Designing a minibinder against MioC

A leucine set in a glycine-rich loop marks this site on MioC, an FMN-binding protein from Echinimonadaceae. The starting binder has three helices and meets the site mainly through the first and third.

Target sequence: MKKIQILCGTMLGGTEYVADMLNDALTNQGLESQVHMEFEQISDLAEPDSFWLVCTSTHGAGDLPDNIEPLLEYLQARPDLRHIKYDVIGIGDRSYDTFNQAAQTLDEELEQCGAVRLSEPLLIDVQEDPLPEEPALNWLTDWYNTHVYQDCE

Starting binder: MSEAERRRERRREEAKALHKLLKAIKDPEEQFEILEDLLDAAEARGDEDAVRVVKAAYVRLDEAEGRRR

Modelled complex:
Amino acid sequence: MKKIQILCGTMLGGTEYVADMLNDALTNQGLESQVHMEFEQISDLAEPDSFWLVCTSTHGAGDLPDNIEPLLEYLQARPDLRHIKYDVIGIGDRSYDTFNQAAQTLDEELEQCGAVRLSEPLLIDVQEDPLPEEPALNWLTDWYNTHVYQDCE
Amino acid sequence: MSEAERRRERRREEAKALHKLLKAIKDPEEQFEILEDLLDAAEARGDEDAVRVVKAAYVRLDEAEGRRR
């Protein structure tokens, strides 16, 4: 795992805040990571040994936020991503019928391209967690201990 | 209780209060304007804890904006 690509979907910047906190935690651990809010050349992110961390809210009636729609289009063309490992964080509100639909859509599309998910998706409910960066950072601590330090035993 | 733990608890309580305030407002544009004003004020006074609370509240609006059409 050489570089962590945080793929962030947000309409109003709320999810970008969480992605930035994740990025800061990763870089503080000495890992190379970057938050992406624009998706002009997605194939450049699919280099060998890259890990993709999807971090997205859901827009409208289950749609992706506008800024990350190009990722969905890229995945629907079925690029070969069998060399990519990924995980998914969704941030949403359970009062809506489409709770975290965008995160689940991207998870399904990534799987269809052959990418390998390392953990169960984290689906955050802001009604339970009014500071959504807290469950995200707790998840990241466990993720790091499981997938970065797993060879220490 | 450490100072860091007390600050975290205060942020959590402030976030709950802010969410309650936003629930009382039906108009997503009005909610967004309130958060913009709160963020500007928190930044102007250098209140990093308040900045974190307000930024977390924007997450709640991402989905609500689409559903309120």
């Amino acid at each position: 795992m050489k570089k962590i690509q945080i793929l962030c979907g947000t309409m109003l910047g709320g999810t970008e805040y969480v992605a930035d906190m994740l990025n800061d935690a990763l870089t503080n651990q000495g890992l190379e990571s970057q938050v992406h809010m624009e998706f002009e050349q997605i194939s450049d992110l699919a280099e060998p040994d890259s890990f993709w961390l999807v971090c997205t809210s859901t827009h409208g009636a289950g749609d992706l936020p506008d800024n990350i729609e190009p990722l969905l289009e890229y995945l629907q063309a079925r690029p070969d991503l069998r060399h990519i490992k990924y995980d998914v964080i969704g941030i949403g509100d359970r009062s809506y019928d489409t709770f975290n639909q965008a995160a689940q859509t991207l998870d399904e599309e990534l799987e269809q391209c052959g990418a390998v998910r390392l953990s169960e998706p984290l689906l955050i409910d802001v009604q339970e967690d009014p500071l959504p960066e807290e469950p995200a950072l707790n998840w990241l601590t466990d993720w790091y201990n499981t997938h970065v330090y797993q060879d220490c035993e | 209780m450490s100072e860091a733990e007390r600050r975290r608890e205060r942020r959590r309580e402030e976030a709950k209060a802010l969410h309650k305030l936003l629930k009382a407002i039906k108009d997503p544009e009005e909610q967004f304007e309130i958060l913009e004003d709160l963020l500007d004020a928190a930044e102007a006074r250098g209140d990093e804890d308040a900045v974190r609370v307000v930024k977390a509240a924007y997450v709640r609006l991402d989905e609500a904006e689409g559903r309120r059409r």

None of these binders has been made or tested, and all structures and outcomes are computed. Each variant mutates the incumbent, the best binder so far, and is compared with it.

1. The first variant combines Lys23→Ile in helix 1 with Leu61→Lys in helix 3. The modelled interface deteriorates, and no reliable binding position emerges. Originally, Lys23 only grazes target Gln127, while Leu61 rests against target Leu12, the loop's leucine. A charged lysine may suit that greasy neighbour poorly, but its effect is not isolated.

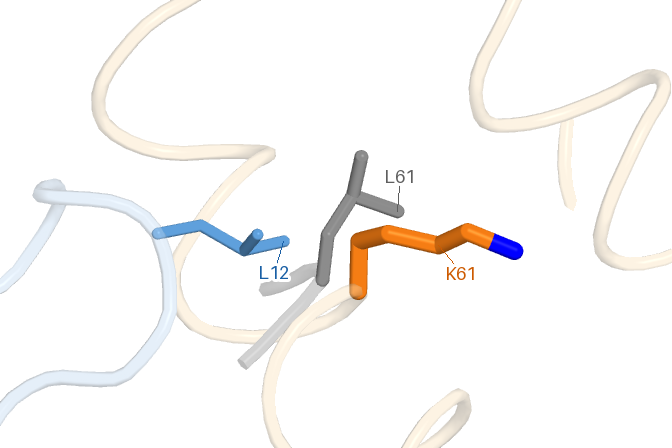
Leu61→Lys beside target Leu12, with the old side chain gray, the new one orange and target residues blue. Dashes in these pictures mark polar contacts in a single prediction; the text goes by what most predictions agree on, which may be fewer bonds.

2. With Arg60→Ala and Asp62→Glu in helix 3, the modelled interface is essentially unchanged, so the incumbent stays. Ala60 gives up arginine's salt bridge to target Asp93 and touches target Val126. The longer Glu62 keeps hydrogen bonds to target Thr10 and Ser57, loses the one to Thr15, and trades the backbone of Leu12 for those of Met11 and Gly14. Gains and losses may cancel.

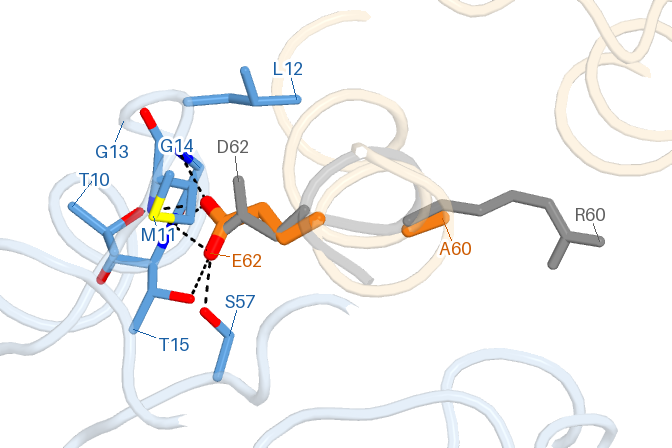
Asp62→Glu and Arg60→Ala, with target Thr10 through Thr15 and Ser57.

3. Phe32→Ile in helix 2 accompanies Val59→Gln and Asp62→Tyr in helix 3. The modelled interface deteriorates, leaving the binder's placement uncertain. In the incumbent, Phe32 touches target Leu12, Val59 nestles among target Gly14, Ile91, Val126 and Pro132, and Asp62 hydrogen-bonds into the glycine-rich loop. Polar glutamine in a nonpolar pocket and bulky tyrosine replacing an acid are both plausible causes.

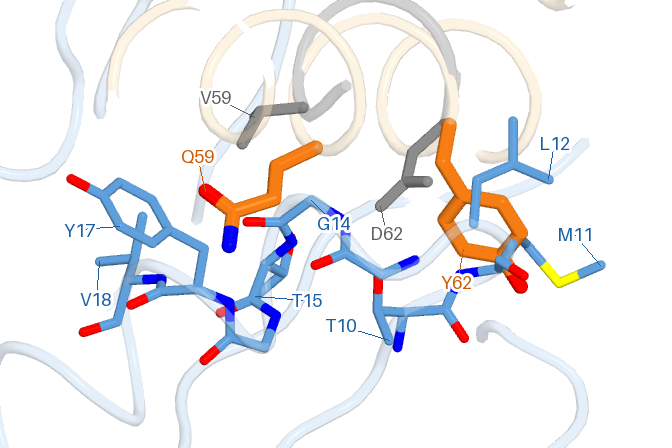
Asp62→Tyr and Val59→Gln, laid onto the earlier design's pose, with target Thr10 through Val18.

4. Pairing Asp62→Glu with Glu63→Val improves the modelled interface, and both mutations are kept. Glu62 hydrogen-bonds to the hydroxyls of target Thr10, Thr15 and Ser57 and the backbone of Met11, Gly14 and Thr15. Such a cluster of donors suits a carboxylate. Val63 leaves glutamate's partners, target Thr58, Asp93 and Tyr96, for the nonpolar surface of Ile91, Gly92 and Val126. Since Glu62 brings no net gain in variant 2, valine or the pairing may be responsible.

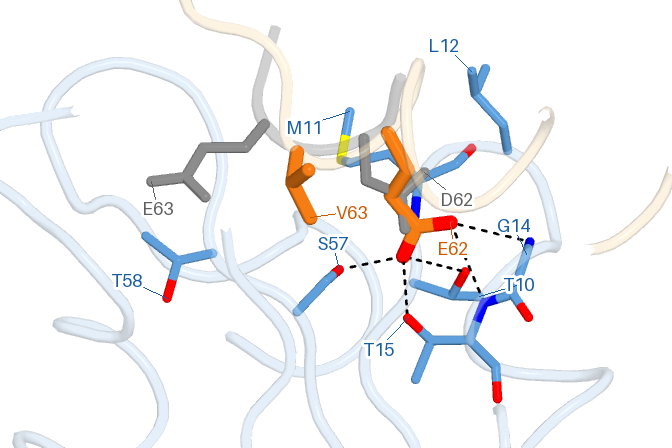
Asp62→Glu and Glu63→Val, with target Thr10, Met11, Leu12, Gly14, Thr15, Ser57 and Thr58.

5. Next come Ala15→Val in helix 1 and Lys55→Tyr in helix 3. The modelled interface improves, making this the incumbent. The partners stay the same: Val15 lies against target Pro130 and Leu131, and Tyr55 against target Tyr17. A larger aliphatic group and an aromatic ring may cover these surfaces more fully, though their contributions cannot be separated.

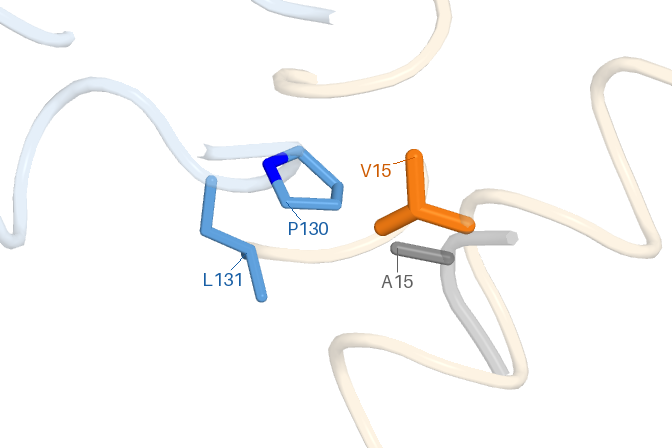
Ala15→Val with target Pro130 and Leu131.

6. Under Arg12→Phe in helix 1 and Val63→Ala, the modelled interface deteriorates. Phe12 still leans on target Pro130 and Leu131, but cannot reproduce arginine's salt bridge to Glu134 or its hydrogen bond to the Glu128 backbone. The smaller Ala63 no longer reaches target Ile91. Either the lost charge pairing or the thinner packing could be to blame.

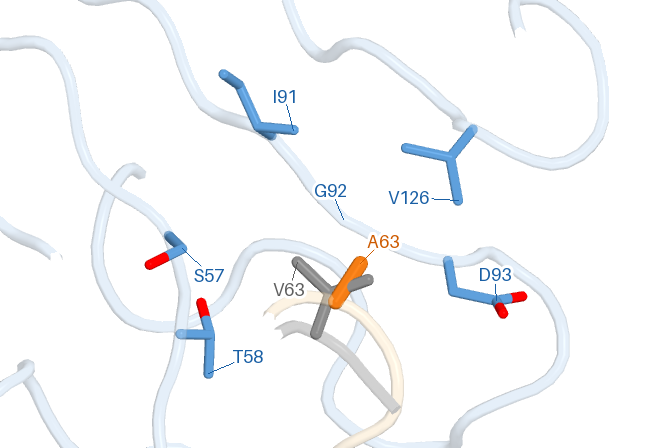
Val63→Ala with target Ser57, Thr58, Ile91, Gly92, Asp93 and Val126.

7. This variant changes each helix, with Arg8→Leu, Phe32→Asp and Tyr58→Met. The modelled interface improves, and all three carry forward. Leu8 touches target Glu134 as arginine did, Asp32 largely withdraws from target Leu12, and Met58, like tyrosine, only brushes Leu12 and Gly14. These contacts explain little. The gain may be indirect: binder Glu62 trades its bond to the target's Met11 backbone for bonds to Leu12 and Gly13, and binder Val63 forms a backbone hydrogen bond with target Gly60.

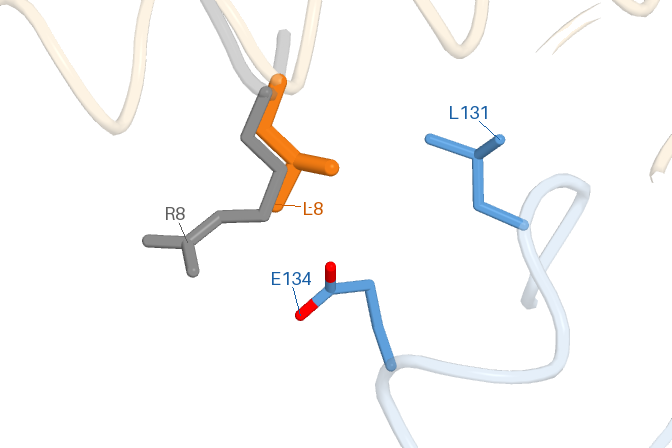
Arg8→Leu with target Leu131 and Glu134.

8. Lys16→Arg and Hit-free position changes aside from it, namely His19→Tyr and Arg60→Ala, improve the modelled interface, and all three join the incumbent. In helix 1, Arg16 settles onto target Pro130, which lysine only skimmed, while neither residue at position 19 holds a lasting contact. Ala60 surrenders a hydrogen bond to the target's Val126 backbone, and binder Glu65 gains contact with target His59. The added packing may outweigh the lost bond.

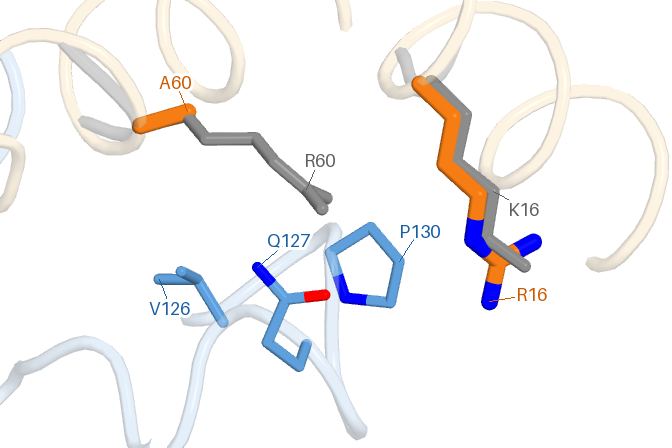
Lys16→Arg and Arg60→Ala, with target Val126, Gln127 and Pro130.

9. When Lys20→Ala in helix 1 is combined with Val59→Ala, the modelled interface deteriorates sharply. Position 20 makes no consistent contact either way. Ala59 keeps target Gly14 but loses Pro132, and binder Glu62 and Val63 lose hydrogen bonds to the backbone of target Gly13 and Gly60, respectively. Valine's branches probably help seat helix 3.

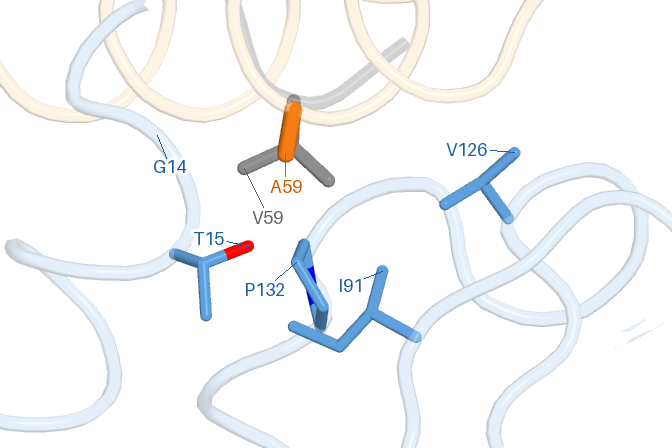
Val59→Ala with target Gly14, Thr15, Ile91, Val126 and Pro132.

10. Glu65→Pro and Arg68→Pro both fall in the tail after helix 3. The modelled interface deteriorates. Glu65 makes backbone hydrogen bonds to target His59 and Tyr96 and packs against them and Gly60, whereas Pro65 keeps only the packing on Tyr96. Proline's rigid ring and missing amide hydrogen could explain this. Pro68 also forfeits a salt bridge to target Asp63 and most of the contact with His59.

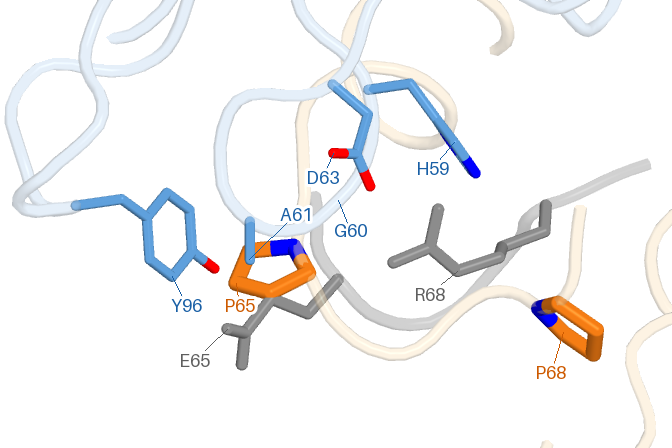
Glu65→Pro and Arg68→Pro, with target His59, Gly60, Ala61, Asp63 and Tyr96.

11. A large deterioration of the modelled interface follows Val59→Ala, Ala64→Arg and Glu65→Pro. Ala59 again falls short of target Pro132. In the tail, Arg64 touches target Tyr96 but lacks alanine's backbone hydrogen bonds to His59 and Gly60, and Pro65 loses its backbone bonds too. Helix and tail appear to loosen together.

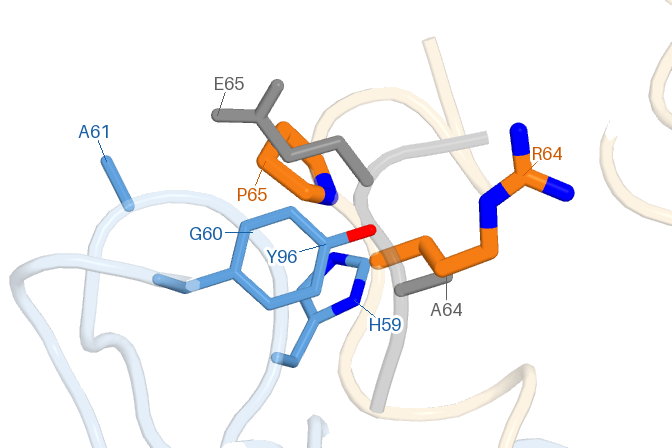
Glu65→Pro and Ala64→Arg, with target His59, Gly60, Ala61 and Tyr96.

12. Here Val59→Ala and Glu65→Pro appear with Ala64 left intact. The modelled interface again deteriorates steeply, so the previous decline does not require Arg64. Position 59 loses target Pro132, position 65 retains only target Tyr96, and binder Val63 parts from target Gly60 and Val126. Underfilling at position 59 may unsettle the next helical turn.

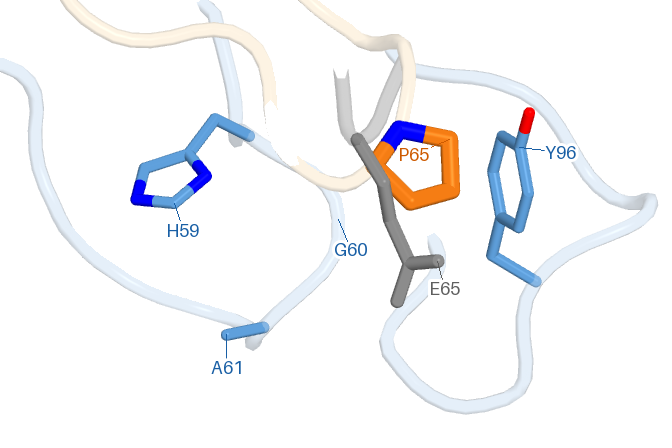
Glu65→Pro with target His59, Gly60, Ala61 and Tyr96.

13. The tail mutations Glu65→Pro and Arg67→Ala cause the modelled interface to deteriorate. Pro65 sheds the same bonds as before, while Ala67 loses arginine's packing on target Leu12 and its backbone hydrogen bond to His59. Binder Met58 and Leu61 also leave Leu12. New salt bridges from binder Arg52 to target Glu133 and Glu134 apparently fail to compensate.

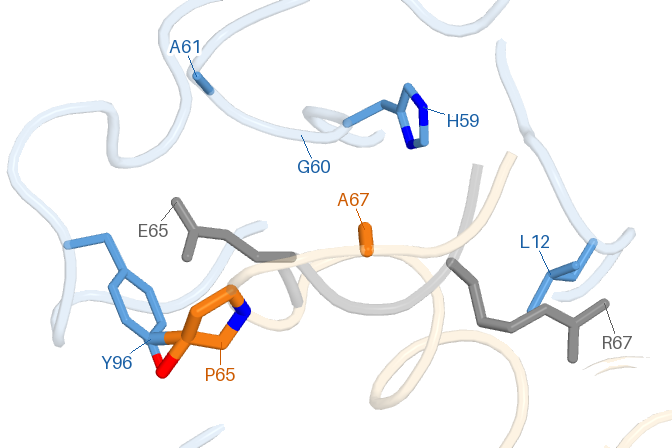
Glu65→Pro and Arg67→Ala, with target Leu12, His59, Gly60, Ala61 and Tyr96.

14. With Glu33→Arg and Arg45→Ala in helix 2 alongside Glu65→Pro, the modelled interface deteriorates severely. Neither helix 2 position engages the target steadily, before or after. Pro65 again keeps only target Tyr96, and binder Met58 and Leu61 slip off target Leu12. These losses resemble those in variant 13, so the contacts do not explain the larger drop.

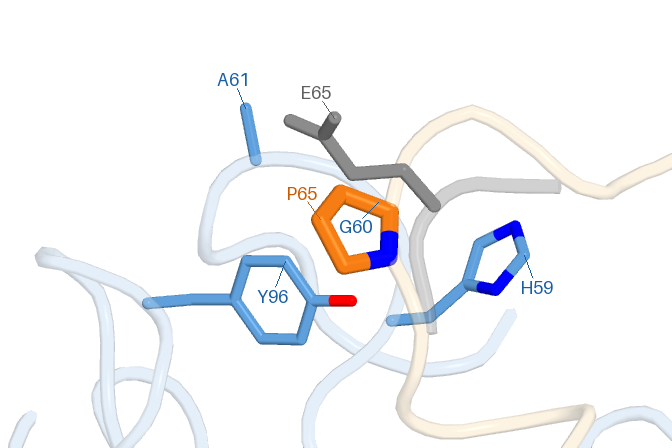
Glu65→Pro beside target His59, Gly60, Ala61 and Tyr96.

15. Arg12→Tyr is tried with Glu62→Arg, and the modelled interface deteriorates greatly. Tyr12 preserves the packing on target Pro130 and Leu131 but not the salt bridge to Glu134. Arg62 merely touches target Met11 and Leu12, and glutamate's whole hydrogen-bond network disappears. Arginine is a bulky, positive donor, probably a poor match for a pocket already lined with donors.

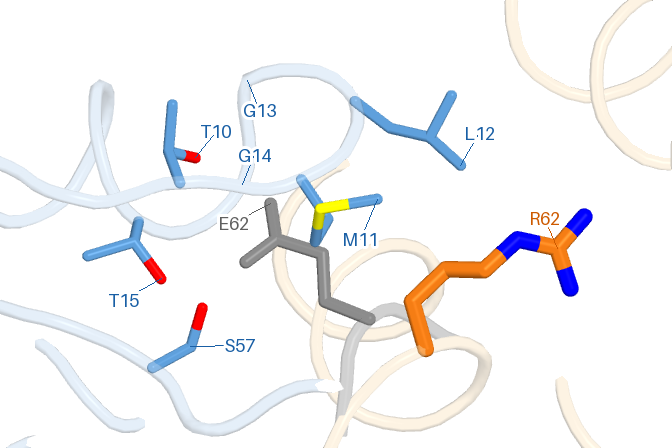
Glu62→Arg with target Thr10 through Thr15 and Ser57.

16. Leu8→Arg, Val63→Phe and Glu65→Leu together make the modelled interface deteriorate heavily. Arg8 gains a salt bridge to target Glu134. Phe63, however, abandons target Ile91 and Val126 for Thr58 and Tyr96 and loses the backbone bond to Gly60, suggesting that the ring is too large for valine's niche. Leu65 moves from target His59, Gly60 and Tyr96 to Leu12, losing its backbone bonds even without a proline.

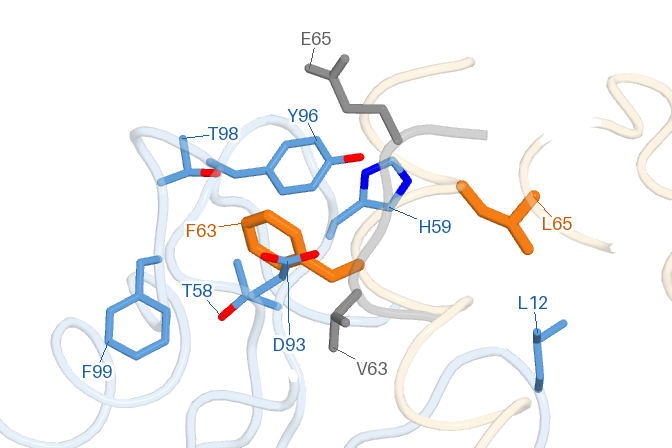
Val63→Phe and Glu65→Leu, with target Leu12, Thr58, His59, Asp93, Tyr96, Thr98 and Phe99.

The best design is variant 8, which accumulates the mutations of variants 4, 5, 7 and 8. Its interface is confidently predicted and ranks far above the starting one.

Final binder: MSEAERRLERRREEVRALYKLLKAIKDPEEQDEILEDLLDAAEARGDEDAVRVVYAAMVALEVAEGRRR

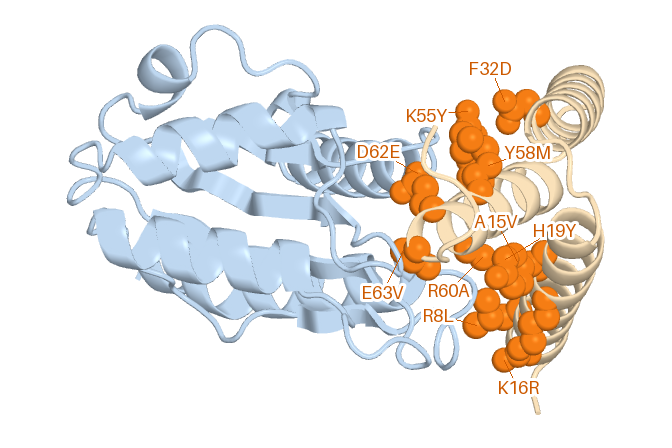
The final complex, with the target pale blue, the binder pale orange and side chains that differ from the start as orange spheres.

Although no mutation is tried alone, the predictions favor a binder anchored by helix 3. Position 62 calls for a carboxylate, here glutamate, to accept hydrogen bonds from the target's Thr10 to Thr15 loop and Ser57. Valines flank it, at 59 against target Gly14 and Pro132 and at 63 against target Ile91 and Val126. Binder Met58 and Leu61 give target Leu12 nonpolar cover, and binder Tyr55 meets target Tyr17.

On helix 1, the predictions favor Val15 and Arg16 over the target's Pro130 region, with Arg12 pairing with target Glu134. In the tail, they favor keeping Ala64, Glu65, Arg67 and Arg68 along target His59, Gly60 and Tyr96. They weigh against variants with tyrosine or arginine at 62, alanine or glutamine at 59, alanine or phenylalanine at 63, lysine at 61, an aromatic at 12, or proline or leucine at 65.